# Nanobody variants against an SCP2 domain-containing protein

The target is an SCP2 domain-containing protein from Bacillariophyta: MSSTSEVFAAMSEAVAGNGGKSLQRKFKQGKVVFTINGDNVYSLDLSSPTDCKVAEGDIFDGKADLQVLCTEEVMGKMINKEIQPQQAFMKGMLKIKGKMNLAMKLTAVLAATRKKLPTSKL

Starting nanobody, numbered sequentially along its chain: QLQLVESGGGLVQAGGSLRLSCTASGSTYLMGWFRQGPGKEREFVASIIVSDGDTYYVDSVKGRFTISRDNAKNTLYLQMNSLKSEDTAVYYCAAIEPSSSTYKKHWGKGTRVTVSS

Modelled complex:
């Protein structure tokens, strides 16, 4: 199972360049903060017209469009398609605050992230 | 309190089709179908965003199941074609109530689908 740092490094690769622009159209410039295990915080910024990125911490100062909270285990399961985000949410394994329409598009981000992880880590 | 009422379950031969319906008593933001097979945990099947109609499916049903919604009747459908024995389950309608600060989750009582060989 991939660690939190490996997952977000892969997400950073996935949003670089043209990958980010494709996701940006689906998310309509979304600002997302992930909190893993309650204390490990990463930001996904799809709102910049020139530089989509992943960063450590909350780079939006609490003003993200979407906050996503889960354990490292749940994140890994979603990346590996062992559980769907909709299923994790309904079971209380994934907590969503903010714009739910963006939350439902997390599948696209997770799929792009999975493509950047080494096959041996799947 | 938002109410979800499912219908359309039954016994069907493998390769056959069924259409499930779920009527919501109030406004919904997201609706979907989950299922629970014998000895298994409840799993996601399909969902639809009410405002724009975007749909999502678990891989095992893509190409066979179609989720849709009649806005005027506030009714969610699941058209299930090419049914397999592994599709045997209790199917649950699920919905997310509109909210600005929290998301309230609702489940129906379920409708049973049995696929015989």
């Amino acid at each position: 199972m991939s660690s939190t740092s490996e997952v977000f490094a892969a997400m950073s690769e996935a949003v670089a360049g043209n990958g980010g622009k494709s996701l940006q159209r689906k998310f309509k410039q979304g600002k997302v903060v992930f909190t893993i295990n309650g204390d490990n915080v990463y930001s996904l910024d799809l709102s910049s017209p020139t530089d989509c990125k992943v960063a450590e911490g909350d780079i939006f100062d609490g003003k993200a469009d979407l906050q996503v909270l889960c354990t490292e285990e749940v994140m890994g399961k979603m990346i590996n398609k062992e559980i769907q985000p909709q299923q994790a949410f309904m079971k209380g394994m994934l907590k969503i605050k903010g714009k739910m329409n963006l939350a439902m598009k997390l599948t696209a981000v997770l799929a792009a992230t999975r493509k950047k992880l080494p096959t041996s880590k799947l | 309190q938002l109410q979800l009422v499912e219908s359309g379950g039954g016994l069907v031969q493998a390769g056959g089709s069924l259409r499930l319906s779920c009527t919501a008593s109030g406004s919904t933001y997201l609706m979907g179908w989950f299922r629970q097979g014998p000895g298994k945990e409840r799993e996601f099947v399909a969902s639809i965003i009410v405002s724009d109609g975007d749909t999502y499916y678990v891989d095992s049903v893509k190409g066979r199941f179609t989720i849709s919604r009649d806005n005027a009747k506030n009714t969610l459908y699941l058209q299930m074609n090419s049914l397999k024995s592994e599709d045997t389950a209790v199917y649950y309608c699920a919905a997310i109530e509109p909210s600005s600060s929290t998301y309230k989750k609702h489940w129906g009582k379920g409708t049973r689908v049995t696929v015989s060989s």

All structures and binding effects described here are predicted by computation, and none has been measured.

## Around target Phe89 and Met90

What happens when the binder takes the edit Ile96→Trp? The predicted effect is strongly negative against the starting design, which serves as the reference. Ile96 rests against Phe89 on a target helix, whereas the mutant cannot be placed reliably on the target. The much larger indole ring probably does not fit this space.

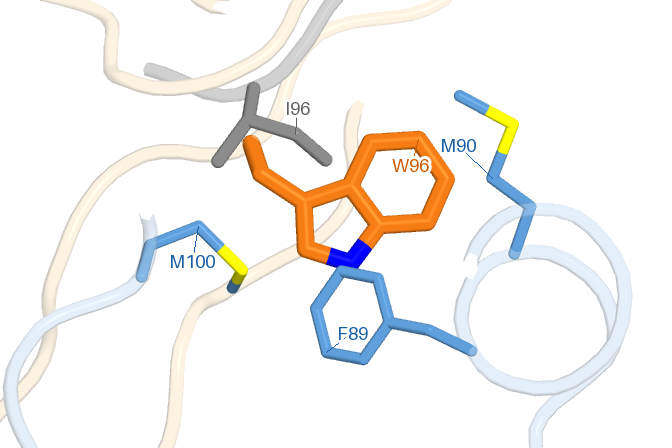
Ile96→Trp, with the old side chain in gray, the new one in orange, and target Phe89, Met90 and Met100 in blue. Throughout, dashed lines are the polar contacts of just the one model drawn; some don't hold up in repeat predictions, and the text doesn't count them.

How does the binder fare with Tyr103→Phe? The predicted effect is negative. Tyr103 lies against target Phe89, Gly98 and Met100 and hydrogen-bonds to the backbone of the last two. The mutant has no dependable binding mode, which suggests that a ring here needs its hydroxyl to pair with the target's polar backbone.

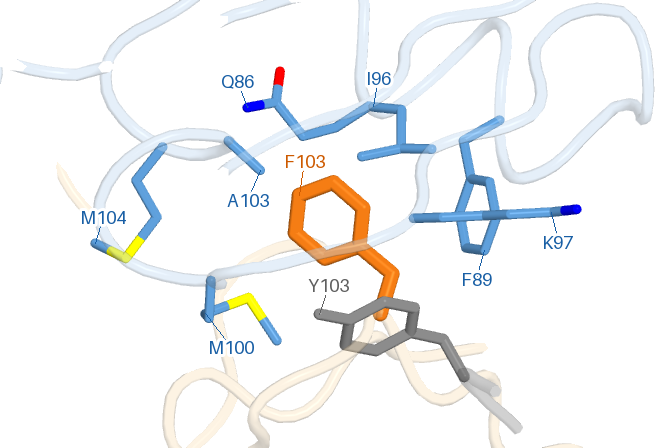
Tyr103→Phe among target residues including Phe89, Met100 and Met104.

What does Ala94→Val do? This edit has a negative predicted effect. Binder Ala94 only grazes target Met90, and with valine the model settles on no convincing complex. Crowding by the branched side chain is plausible, though no contact demonstrates it.

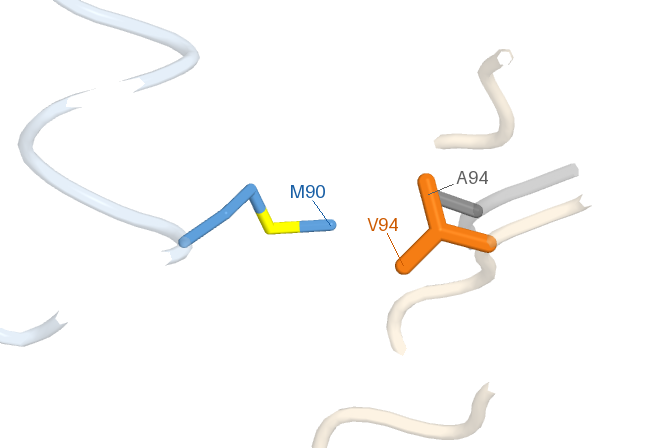
Ala94→Val beside target Met90.

What if the binder takes Tyr103→Thr? The predicted effect is neutral, so the reference stays. Threonine still touches target Phe89 and Met100 but makes neither backbone hydrogen bond. The binder shifts, bringing its Tyr29 onto target Met104 and its Leu30 and Phe44 onto target Met90. This new packing may offset the missing bonds, along with the loss of some contacts to target Gln87 and of the salt bridge to target Lys91.

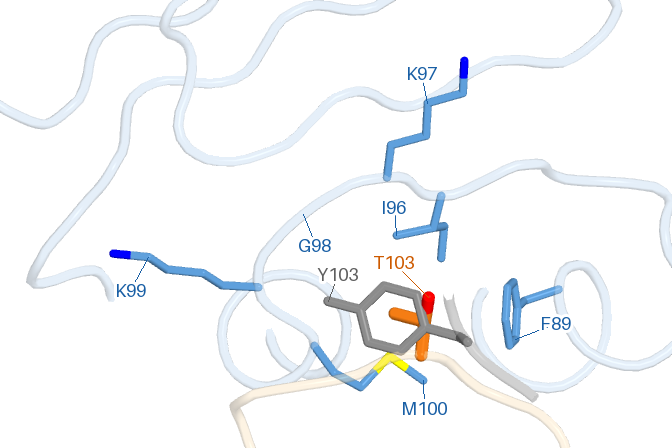
Tyr103→Thr with target Phe89 and the stretch from Ile96 to Met100.

How does Lys105→His in the binder compare? It comes out negative in the prediction. The lysine lies along target Phe89 and Met90 and hydrogen-bonds to the Phe89 backbone, while the mutant's placement is uncertain. Histidine, shorter and stiffer, may be unable to do both jobs.

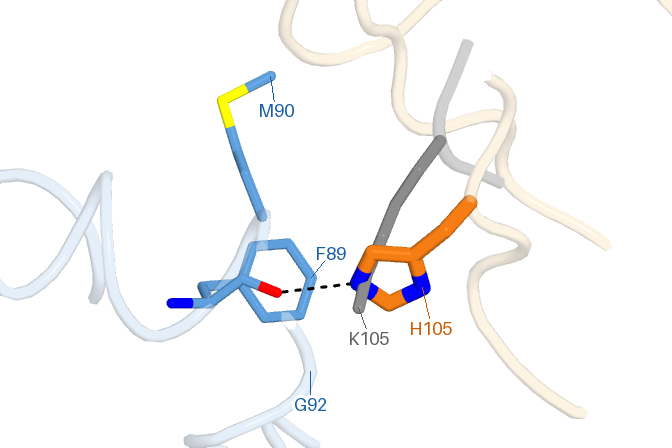
Binder Lys105→His near target Phe89, Met90 and Gly92.

## The target's Met100 to Thr107 helix and its neighbours

What follows from removing a side chain with Tyr56→Gly? Predicted binding is essentially unchanged, and the edit is not kept. The tyrosine's contact with target Met104 disappears, as does the salt bridge from binder Asp54 to target Lys105. The contacts do not explain why these losses cost so little.

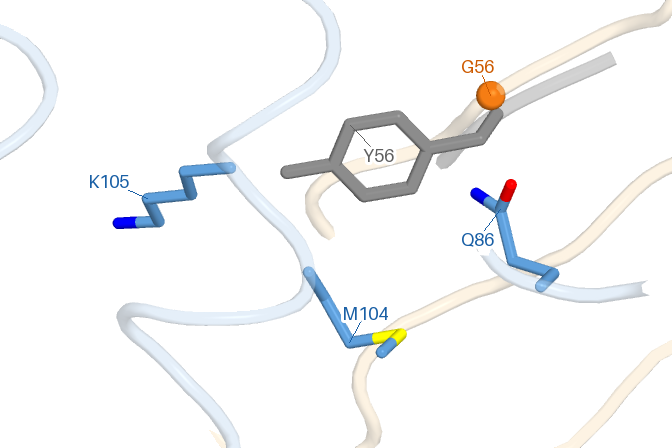
Tyr56→Gly with target Gln86, Met104 and Lys105.

What is the result of Tyr29→Phe? The predicted effect is negative. Binder Tyr29 sits against target Met100 and Asn101 and hydrogen-bonds to Asn101, including its backbone. With phenylalanine, no trustworthy arrangement emerges. A wholly nonpolar ring may be a poor neighbour for this partly polar patch.

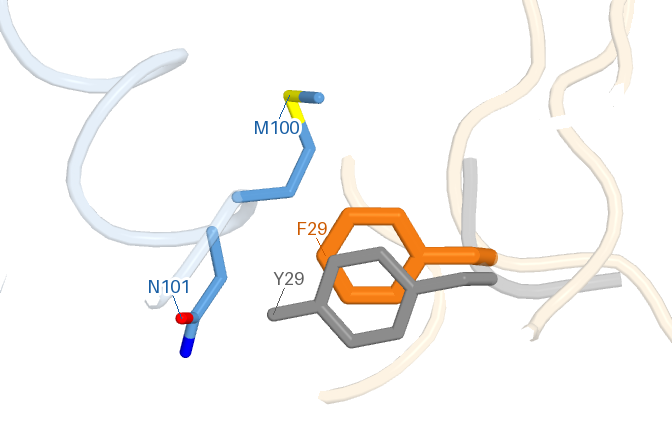
Tyr29→Phe next to target Met100 and Asn101.

How does the binder respond to Ile49→Glu? The predicted effect is positive, and this mutant becomes the reference. Isoleucine touches target Met104, whereas glutamate lies against target Asn101 and forms a salt bridge with target Lys105. Pairing with that positive charge appears to be worth more than the hydrophobic contact it replaces.

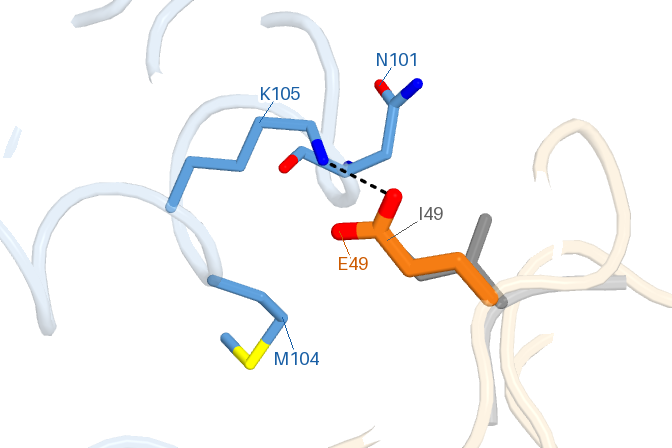
Ile49→Glu with target Asn101, Met104 and Lys105.

With Glu49 in place, what does binder Lys105→Thr do? Its predicted effect is negative. Threonine keeps touching target Met90 and hydrogen-bonds to its backbone, but gives up the lysine's hold on target Phe89. Binder Leu30 and Phe34 gain contacts, yet binder Glu41 loses its salt bridge to target Lys91, and binder Phe44 loses packing with target Gln86 and a hydrogen bond to target Gln87. Lysine's reach may help keep this whole face aligned.

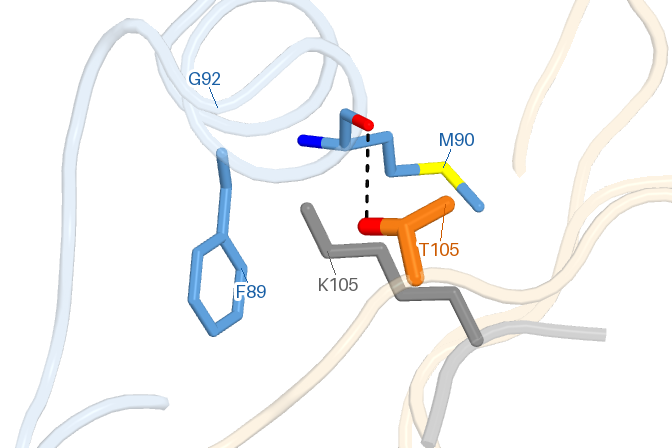
Binder Lys105→Thr beside target Phe89, Met90 and Gly92.

What comes of Tyr29→Glu? Here the predicted effect is positive, and Glu29 joins Glu49 in the reference. Going into this edit, Tyr29 packs only against target Met100, and glutamate does the same. Binder Phe44 and Ile96 lose packing with target Gln87 and Met100, respectively, so the contacts do not explain the gain. One possibility is that a negative charge suits this lysine-rich target surface.

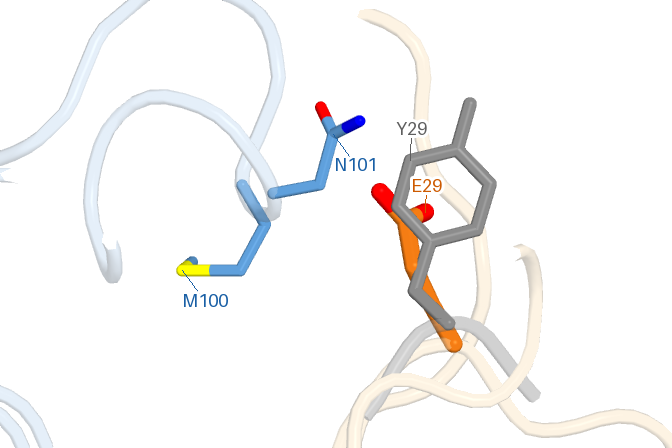
Tyr29→Glu alongside target Met100 and Asn101.

Where does Tyr103→Ser leave the binder? The effect is predicted to be negative. Serine only brushes target Phe89, Gly98 and Met100, giving up the tyrosine's packing and both backbone hydrogen bonds. A new contact between binder Tyr56 and target Thr107 does not make up the difference. Unlike threonine, serine may be too small to preserve useful packing.

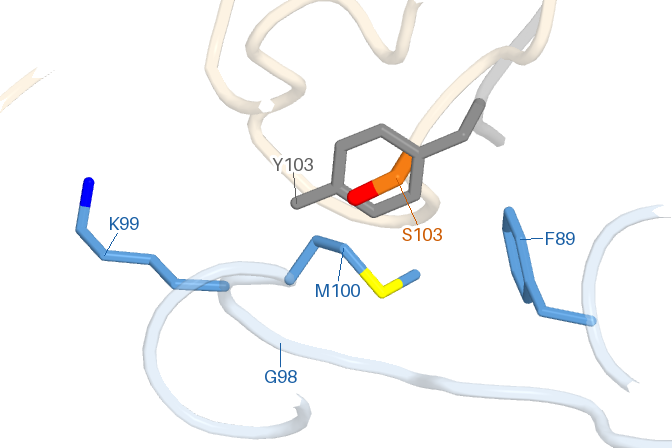
Tyr103→Ser with target Phe89, Gly98, Lys99 and Met100.

## The rim of the interface and the surface around target Met104

What does Thr102→Gly change? The predicted effect is positive, and the reference now carries Gly102 along with both new glutamates. Neither residue at binder position 102 makes a lasting contact with the target, so contacts offer no explanation. Glycine's backbone freedom might help the loop position its neighbour Tyr103.

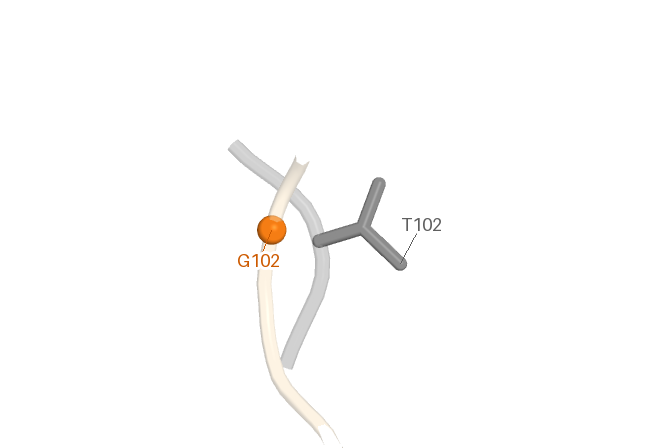
Thr102→Gly, with no target residue near enough to be drawn.

How does Ser51→Lys turn out? The predicted effect is about neutral, and serine stays. Binder Ser51 hydrogen-bonds to target Asn101, while lysine finds no regular partner. That bond seems to contribute little by itself, and the flexible lysine may simply point into solvent.

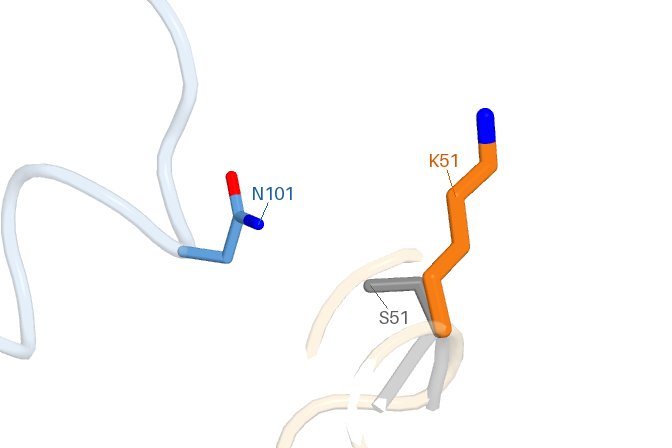
Ser51→Lys near target Asn101.

What happens with Ser47→Glu? The prediction is a large negative effect. Glutamate retains serine's hydrogen bond to target Gln86 and adds packing against target Gln86 and Met104. Although binder Phe44 and Glu49 also gain contacts, binder Tyr56 parts from target Met104, and the backbone of binder Arg42 loses its bond to target Gln87. A longer, charged side chain may crowd this spot or be costly to bury without a counter-charge.

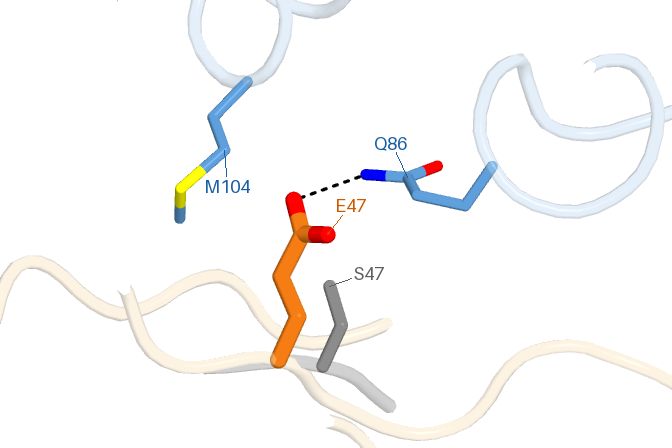
Ser47→Glu with target Gln86 and Met104.

How does Glu29→Asn compare with the reference? Its predicted effect is negative. Binder Glu29 now only skims target Met100 and Asn101, and asparagine makes no persistent contact. Binder Leu30 also leaves target Met100, and binder Ser51 loses its bond to target Asn101. The result fits the idea that charge at position 29 helps from a distance.

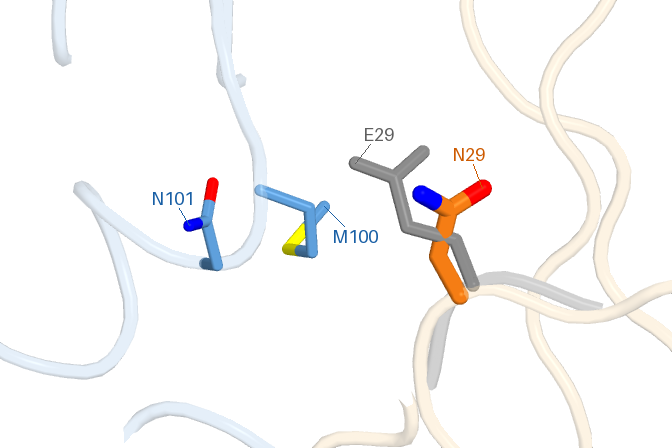
Glu29→Asn beside target Met100 and Asn101.

What about Tyr56→Thr? A negative effect is predicted. The binder's tyrosine spans target Met104 and Thr107, whereas threonine reaches only Thr107. New contacts from binder Asp54 to target Lys26 and from binder Ile96 to target Met100 do not compensate. Because glycine is tolerated in the starting design, losing Met104 is an incomplete explanation: the ring may matter more in this reference, or threonine's branching may fit poorly.

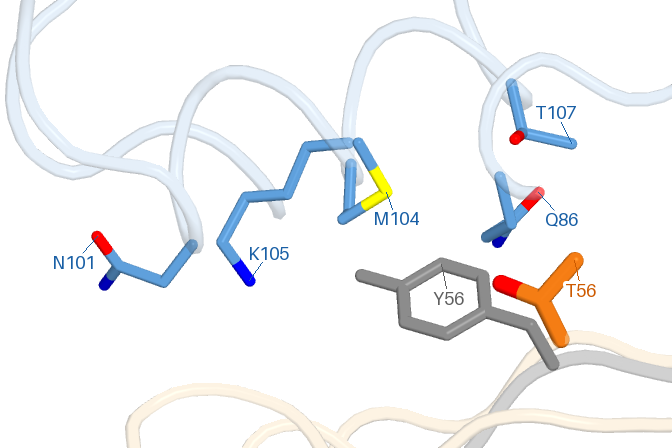
Tyr56→Thr among target residues including Met104, Lys105 and Thr107.

What does Leu30→Tyr do to the binder? The predicted effect is strongly negative. Leucine touches both target Met100 and Met104, but tyrosine keeps only Met104. Binder Ile96 picks up a contact with target Met100, while binder Ser51 loses its bond to target Asn101. A compact aliphatic side chain probably fits the two methionines better than a long ring with a polar tip.

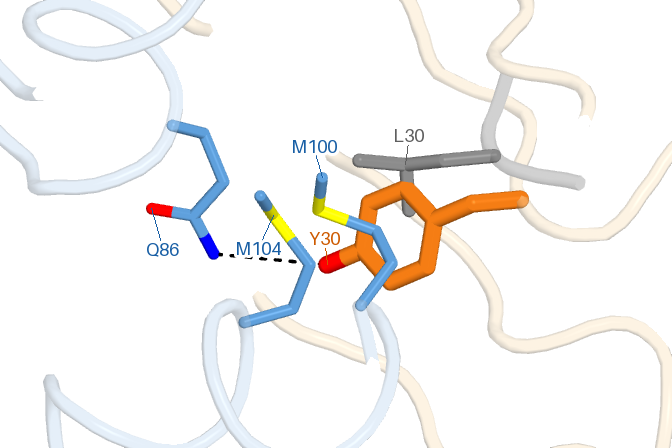
Leu30→Tyr with target Gln86, Met100 and Met104.

## The whole interface

The best design overall combines Tyr29→Glu, Ile49→Glu and Thr102→Gly: QLQLVESGGGLVQAGGSLRLSCTASGSTELMGWFRQGPGKEREFVASIEVSDGDTYYVDSVKGRFTISRDNAKNTLYLQMNSLKSEDTAVYYCAAIEPSSSGYKKHWGKGTRVTVSS

Relative to the start, the combined predicted effect is strongly positive, and the interface is modelled with moderate confidence.

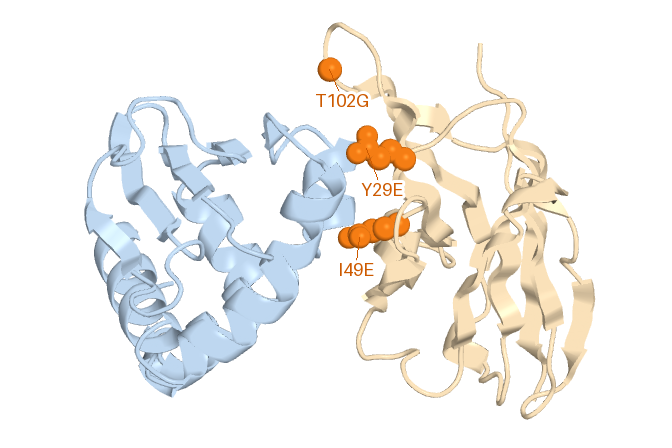
The final complex, with the target in pale blue, the binder in pale orange and the side chains that differ from the start as orange spheres.

The predictions favor a binder that covers the target's hydrophobic Phe89, Met90, Met100 and Met104 with closely fitting side chains. On the binder, that means aliphatic Leu30 and Ile96, a tyrosine at 103 and a long lysine at 105, with the last two also hydrogen-bonding to the target backbone. The binder's aromatic Phe34, Phe44, Tyr56 and Trp107 extend the packing.

Around this core, the predictions favor acidic residues. Binder Glu49, Asp52 and Asp54 pair with target Lys105, binder Glu41 with target Lys91, and binder Asp59 with target Lys81. Glutamate at binder position 29 and glycine at 102 are also preferred, despite little or no direct contact.

The preference for acid depends on location, since glutamate in place of the binder's small Ser47 is strongly disfavored. The predictions likewise argue against added bulk at binder positions 30, 94 and 96, phenylalanine at 29 or 103, serine at 103, threonine at 56, and shorter replacements for the lysine at 105.